The target is a phage XkdN-like protein from Negativicutes.

Target sequence: MNLAEALLAADAGKVMKKATKDFEVKRLSGIIGEPFLLHLCQIPSRRVREIQDGAVKFDRNNKPVGADTYKLQIMLLVDGITNKDFDNREVLKHYGAGTRKDLFEKLFNAGEIADIAEQITELCGFGGEQGAAKVEEVKN

Starting nanobody (VHH), numbered sequentially along the chain: QVQLVESGGGLVRTGGSLRLSCAASGSFVVLGSMKWYRQAPGLQREWIATISASGETDYASSVEGRFTGSRENEETVYLYLNNLEPEDTAVYYCEVRDLLYMQSYWGQGTQVTVSS

The two are predicted to dock like this:
Amino acid sequence: MNLAEALLAADAGKVMKKATKDFEVKRLSGIIGEPFLLHLCQIPSRRVREIQDGAVKFDRNNKPVGADTYKLQIMLLVDGITNKDFDNREVLKHYGAGTRKDLFEKLFNAGEIADIAEQITELCGFGGEQGAAKVEEVKN
Amino acid sequence: QVQLVESGGGLVRTGGSLRLSCAASGSFVVLGSMKWYRQAPGLQREWIATISASGETDYASSVEGRFTGSRENEETVYLYLNNLEPEDTAVYYCEVRDLLYMQSYWGQGTQVTVSS
């Protein structure tokens, strides 16, 4: 069977399914008295690249000089968190937030933002949950 | 580019303890979790601990309760090895993930040898 025949026989929904996972923010779980679960989802590849490009800092000569860590992390959260609760107007108003980005900045501390961002990149196929494969690649 | 340097390995007796360190250096990176692996002679490298950017830890069942990871800052983690056994003899490696370029970096390793 060639690749085209295999793809035609496959369930398109299964082949194109985005990776997802739940992630608990334990500090907030303790405050609200029940699990505070984020629904994380793979970000489309083109969008990941846009986020990466947007985080590179440039000098006045248009040369890259560093990375805006916070910008990278927060934009990954904005696109990678899919809970509809964070689009709720009453929730936004309650926390004085104008956007999902503003809400996340108010809800999460810096360490949480960093940890969530990394989980989202894992769903995007970088550093993946297949840790065993990485172990084999490091052999001499 | 990131450079990682592991240190703190050595020779200890069964029941002994060591503190391993992993220090990352580099520019143009957004560092994520730092992970510890080990490789005994003739065996595949195995994951043993993860220390997240915020300092949250996770351990392989083979070392849980005996090894403790901690994170001093964005660039430095420690792994405390307690109640060491001869089976813990291995080269211990550190890995860090750069979120900007979505790459992992590895150190050269530090040898831990546990004698009877």

Every structure and binding outcome described here is computed rather than measured.

The L99V variant, set against the starting design, is predicted to be a weaker binder of the target. L99, in the binder's CDR3, rests against the target's helical residues E118 and T121, whereas the valine variant cannot be placed reliably on the target. Valine is shorter and branches next to the backbone, so it may lack the reach this position needs. The starting design remains the running best.

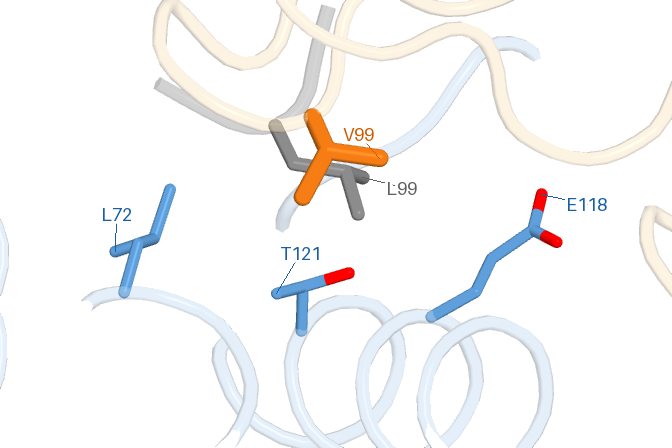
L99V beside target residues L72, E118 and T121, with the old side chain in gray, the new one in orange and the target's residues in blue. Only one of the repeated predictions is pictured each time, with dashes for its possible hydrogen bonds; the discussion ignores those that don't recur across predictions.

The predicted interaction between the target and the R97W variant benefits. In CDR3, R97 lies against the target's loop residues F126 and G127 and hydrogen-bonds to the F126 backbone. Tryptophan gives up that bond but keeps the loop packing, spreads onto E118 and T121 of the target helix, and hydrogen-bonds to T121. The binder's L99 also gains contact with target A117. The broad indole ring probably helps by covering helix and loop together. R97W is carried forward.

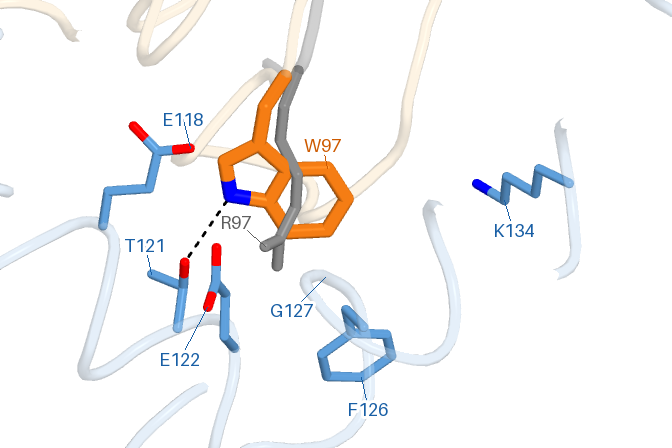
R97W with target residues E118, T121, F126 and G127.

With W97M in place, the binder is expected to bind the target far worse than the running best. Methionine still touches target F126 and G127, but the packing against E118 and T121 and the hydrogen bond to T121 disappear, as does the contact between binder L99 and target A117. A flexible hydrophobic chain is apparently a poor substitute for a flat ring against this helix. W97 stays.

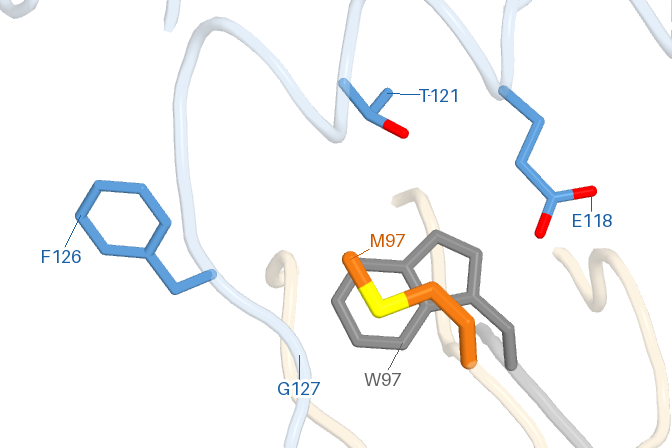
W97M with target residues E118, T121, F126 and G127.

After W97F, the binder is predicted to hold on to the target more loosely than the running best does. Phenylalanine preserves contact with target E118, T121 and F126, but it misses G127 and has no ring NH to offer T121. The penalty is smaller than for methionine, which suggests that aromatic packing on the helix supplies part of tryptophan's advantage and that its size and hydrogen bond add more. W97 is retained.

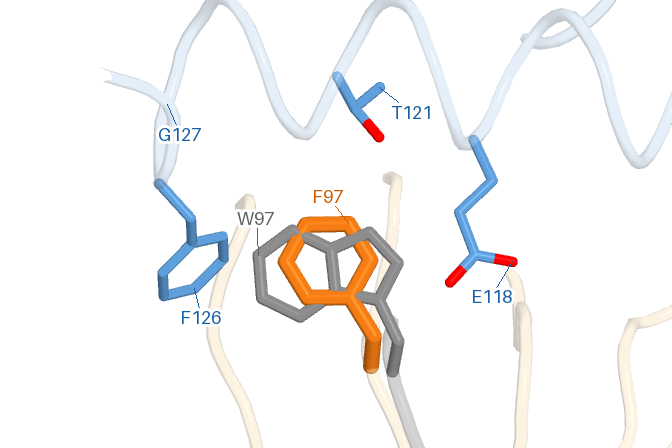
W97F beside target residues E118, T121, F126 and G127.

If S33D is tested, it is expected to come out far behind the running best. S33, in the binder's CDR1, hydrogen-bonds to target E118 through both its backbone and its hydroxyl. The aspartate candidate yields no dependable bound structure. A likely cause is that a small hydrogen-bond donor becomes a negative charge directly beside the target's carboxylate. The mutation is discarded.

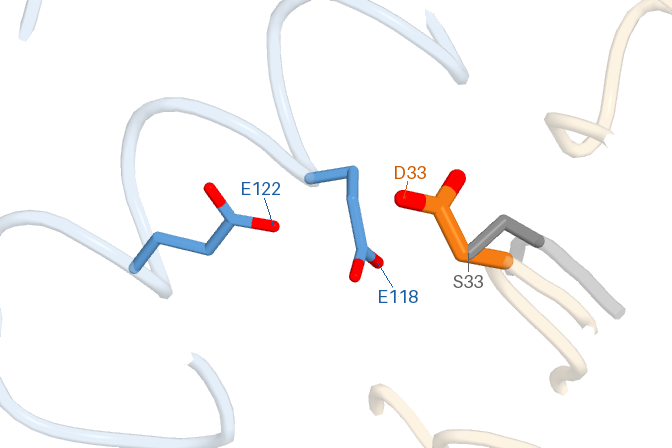
S33D with target residues E118 and E122.

S52R raises this binder's predicted affinity. In the running best, S52 of CDR2 only grazes the target's helical residue D115, while the longer arginine packs against it. A positive charge plausibly suits this acidic spot and may offset the binder's own E56, which lies near D115. No salt bridge is seen, however, so the electrostatic explanation is tentative. S52R joins R97W in the running best.

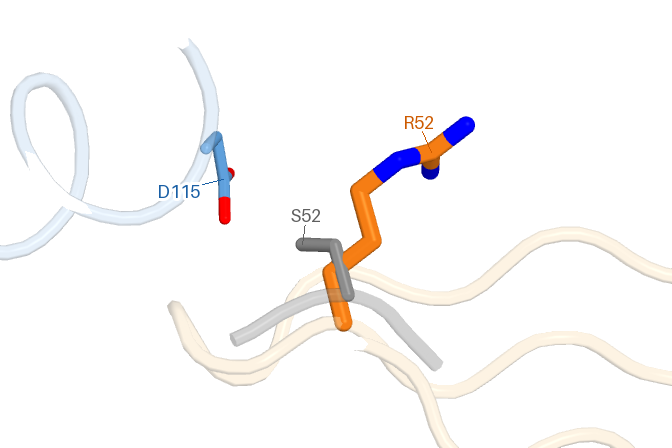
S52R beside target residue D115.

The L100I variant, set against the running best, is predicted to be a much weaker binder. L100 of CDR3 nestles against target Q52 and L72, both helical, and its backbone hydrogen-bonds to Q52. With isoleucine, the binding arrangement becomes uncertain. Because the two side chains are isomers, shape is the probable cause: a branch next to the backbone may disturb the packing or the geometry of the hydrogen bond. L100 is kept.

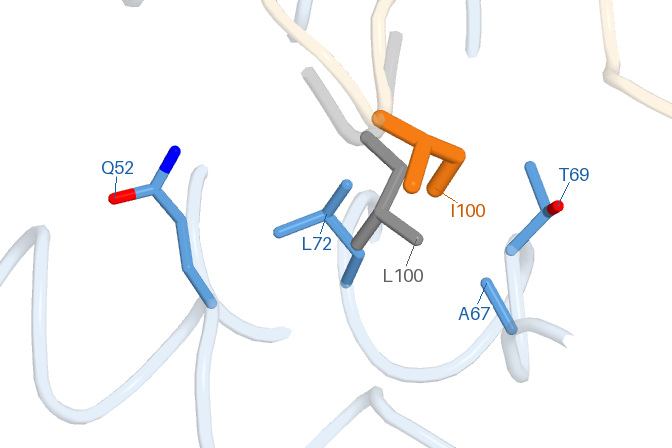
L100I with target residues Q52, A67, T69 and L72.

The modelled interaction between the target and the F28D variant suffers greatly. The ring of F28, in CDR1, lies across target P64, V65 and G66, where a loop runs into a strand. Aspartate reaches only G66. This stretch offers a largely nonpolar surface, which a short, charged side chain probably covers poorly while paying a cost to shed water. The running best is unchanged.

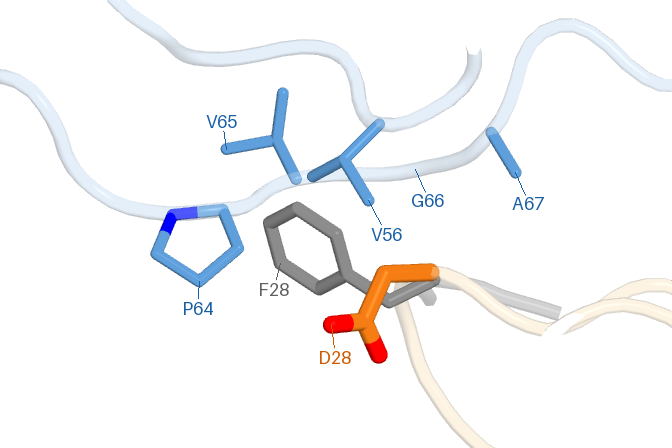
F28D with target residues P64, V65 and G66.

With A53H in place, the binder is expected to bind the target much worse. A53 of CDR2 makes only glancing contact with target A114 and D115. Histidine packs against A114, its backbone hydrogen-bonds to D115, and binder E56 no longer sits near the like-charged D115. These changes look favorable and do not explain the result. The binder does shift on the target, so the larger ring may not fit the original arrangement. A53 stays.

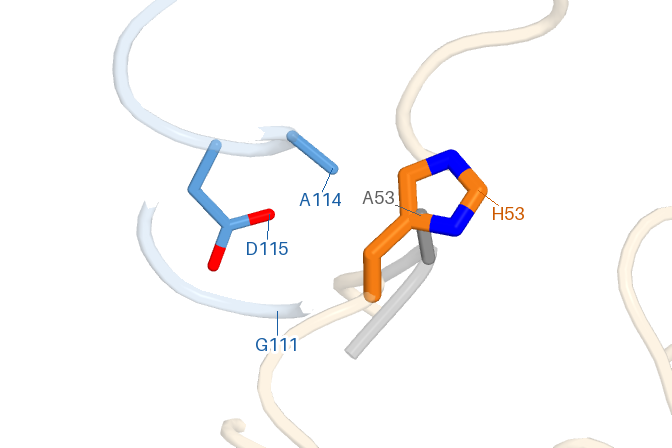
A53H with target residues G111, A114 and D115.

After V30G, the binder is predicted to hold on to the target far more loosely than the running best does. V30 of CDR1 sits against target T69 and L72, whereas glycine merely brushes T69. The binder moves, and its F28 leaves target P64, V65 and G66. New contacts, from binder V29 and L100 to target A67 and from the binder's A53 backbone to target D115, do not compensate. Valine probably both fills space and steadies the loop that presents F28. It is retained.

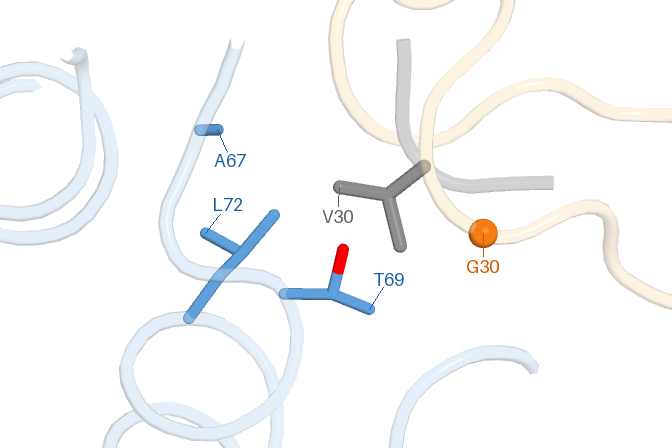
V30G with target residues A67, T69 and L72.

If S33L is tested, it is expected to fall well behind the running best. Leucine removes the hydroxyl that bonds to target E118, and no convincing complex emerges. Since both an acidic and a hydrophobic replacement fare badly, charge repulsion cannot be the whole explanation at this position. The site seems to need a small side chain that can donate a hydrogen bond. S33 is kept.

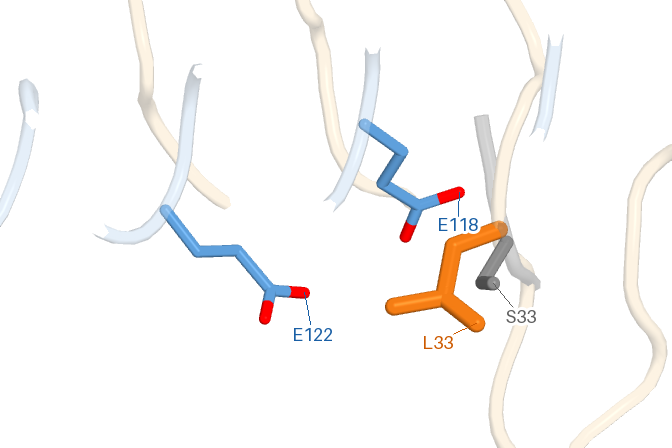
S33L, with the variant laid onto the earlier design's pose, near target residues E118 and E122.

L100P sharply lowers this binder's computed affinity. Leucine's packing against target Q52 and L72 and its backbone hydrogen bond to Q52 give way to a poorly defined complex. Proline has no backbone NH, restricts the shape of the loop and reaches less far than leucine, and any of these could account for the loss. The mutation is not carried forward.

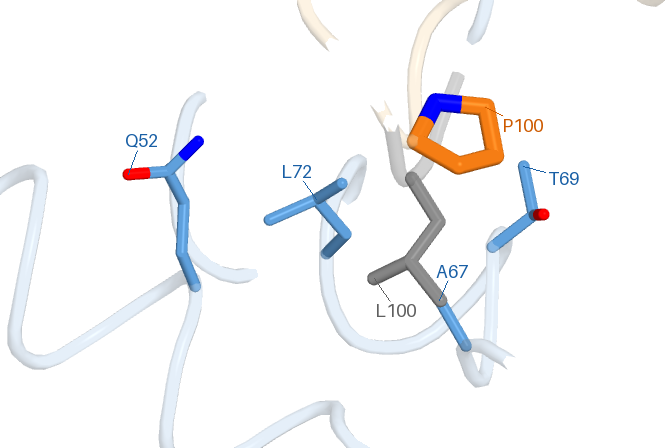
L100P with target residues Q52, A67, T69 and L72.

The L99Q variant, set against the running best, is predicted to be a stronger binder of the target. Leucine here offers only packing, against target A117, E118 and T121. Glutamine stays against E118 and forms hydrogen bonds with Q73, E118 and the backbone of A114. Its amide can both donate and accept, so it appears to satisfy polar groups that leucine cannot, while providing the reach that valine lacks. The running best now carries S52R+R97W+L99Q.

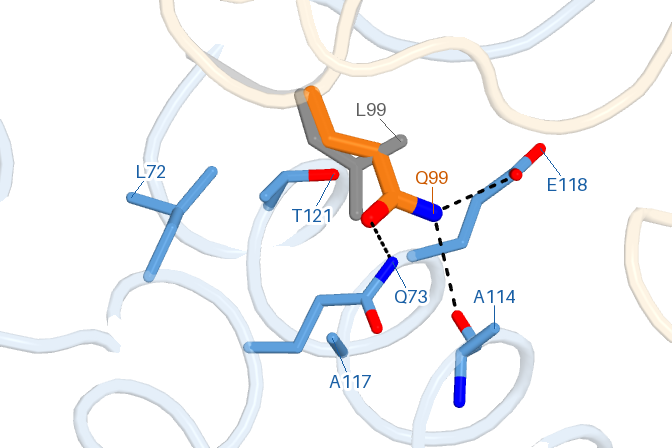
L99Q with target residues Q73, A114, A117, E118 and T121.

When F28D is made in this new background, the predicted interaction with the target suffers severely. The phenylalanine's contacts with target P64, V65 and G66 vanish, and aspartate finds no lasting partner. The binder repositions and gains contacts elsewhere, including a salt bridge from its K35 to target E122. However, its V30 leaves target L72, and its W97 and Q99 lose their hydrogen bonds to target T121 and E118, respectively. F28 thus seems to help orient the whole binder, and it stays.

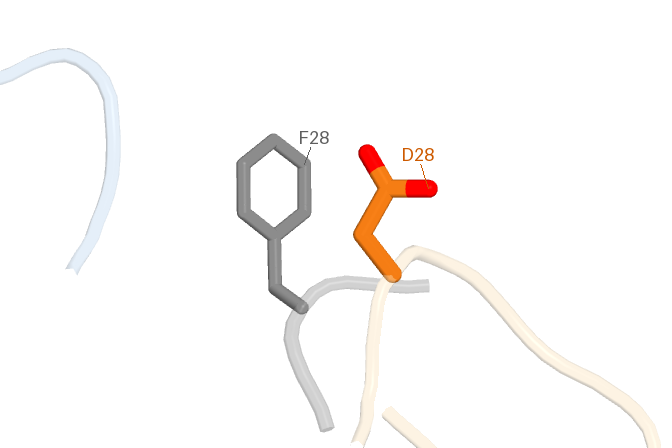
F28D, with the old binder laid onto the new pose and no target residue close enough to be drawn.

With the reversion W97R in place, the binder is expected to bind the target far worse. Arginine touches only target G127, giving up tryptophan's contacts with E118, T121 and F126. Binder Q99 also loses its hydrogen bond to target E118, while binder M102 trades target C124 for F126 and binder L100 picks up target A67. As with methionine, losing the ring against the helix appears costly, and the ring may also support neighboring CDR3 residues. W97 is retained.

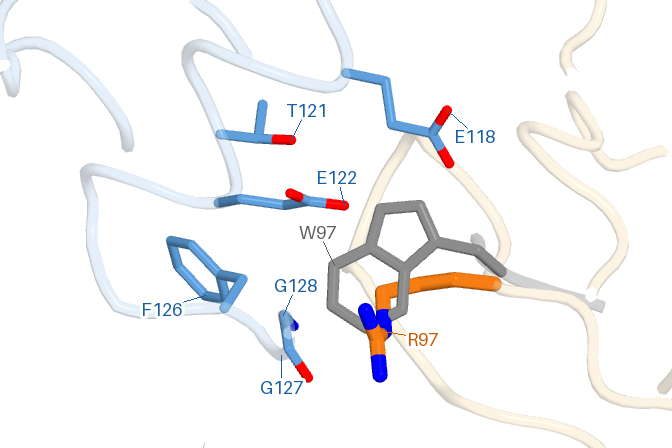
W97R with target residues E118, T121, F126 and G127.

After L100I, now made alongside Q99, the binder is predicted to hold on much more loosely than the running best does. Isoleucine only skims target A67, T69 and L72, and leucine's packing and backbone hydrogen bond with Q52 are gone. The binder shifts, and despite gains such as M102 reaching target Q52 and F126, its F28 loses target P64, its V30 loses target L72, and its W97 no longer hydrogen-bonds to target T121. The result in both backgrounds suggests a specific need for leucine's shape. L100 stays.

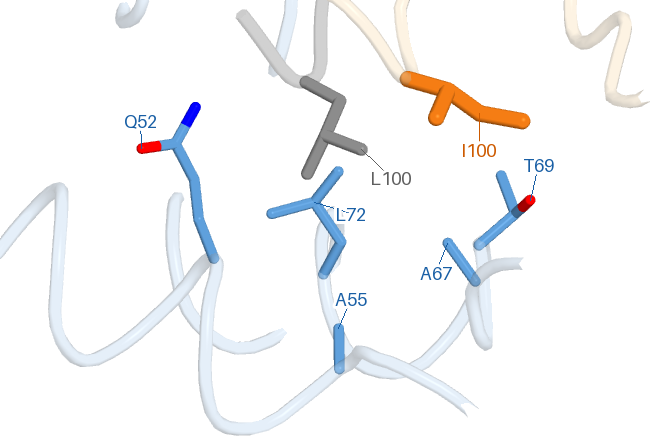
L100I beside target residues Q52, A55, A67, T69 and L72.

If M102E is tested, it is expected to come out far behind the running best. M102 of CDR3 occupies a mostly nonpolar patch formed by target V48, T121 and C124. Glutamate keeps T121 and forms a salt bridge with target R49, but it leaves V48 and C124, and binder Q99 loses its hydrogen bond to target E118. The new ion pair apparently cannot repay these losses and the cost of bringing a charge to this patch. M102 is kept.

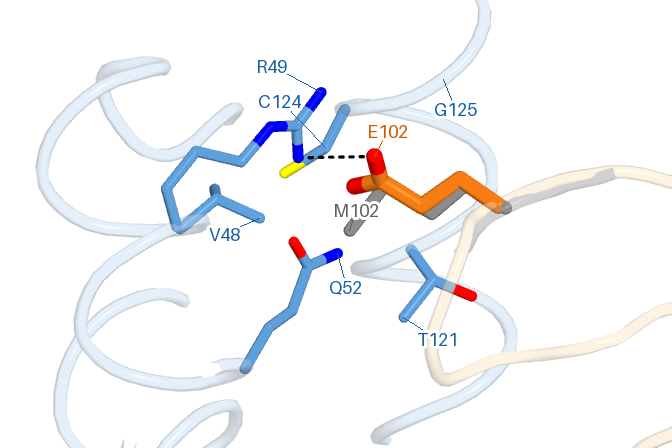
M102E with target residues V48, R49, T121 and C124.

The best design overall is S52R+R97W+L99Q. It is predicted to bind far better than the starting nanobody, and its interface is modelled with confidence.

Final sequence: QVQLVESGGGLVRTGGSLRLSCAASGSFVVLGSMKWYRQAPGLQREWIATIRASGETDYASSVEGRFTGSRENEETVYLYLNNLEPEDTAVYYCEVWDQLYMQSYWGQGTQVTVSS

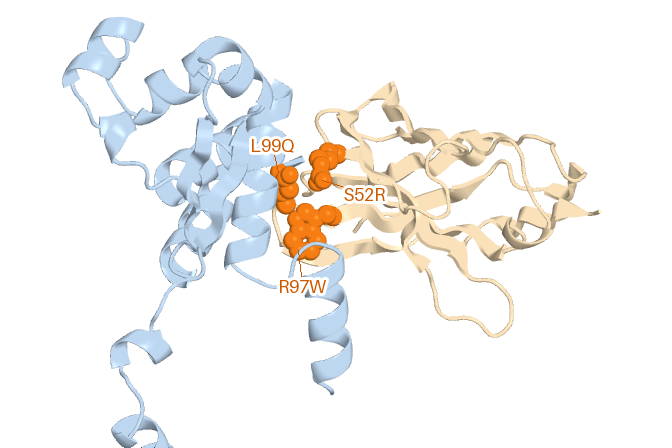
The whole final complex, with the target in pale blue, the binder in pale orange and the side chains that differ from the start as orange spheres.

The predictions favor a binder that meets the acidic target helix around D115 and E118 with polar side chains. At binder position 33 this means a small donor, serine, for target E118. At position 99 it means glutamine, long enough to bond with target Q73, E118 and the A114 backbone. Near target D115, arginine is preferred to serine at binder position 52, and alanine to histidine at 53. Binder S54 also hydrogen-bonds to D115, although no candidate tests its importance.

Around these polar contacts, the predictions favor hydrophobic side chains of particular shapes. Binder position 97 does best with tryptophan, spanning target E118, T121, F126 and G127, and position 100 with leucine against target Q52 and L72. Binder M102 covers target V48, T121 and C124. In CDR1, the F28 ring lies over target P64 to G66, and V30 meets target T69, L72 and Q73.

The changes predicted to be worth avoiding are acidic residues at binder positions 28, 33 and 102, added bulk at 33 and 53, branching next to the backbone at 99 and 100, proline at 100, glycine at 30, and a smaller ring or no ring at 97. In these candidates, a new salt bridge or hydrogen bond does not make up for losing the nonpolar contacts that appear to hold the binder in position.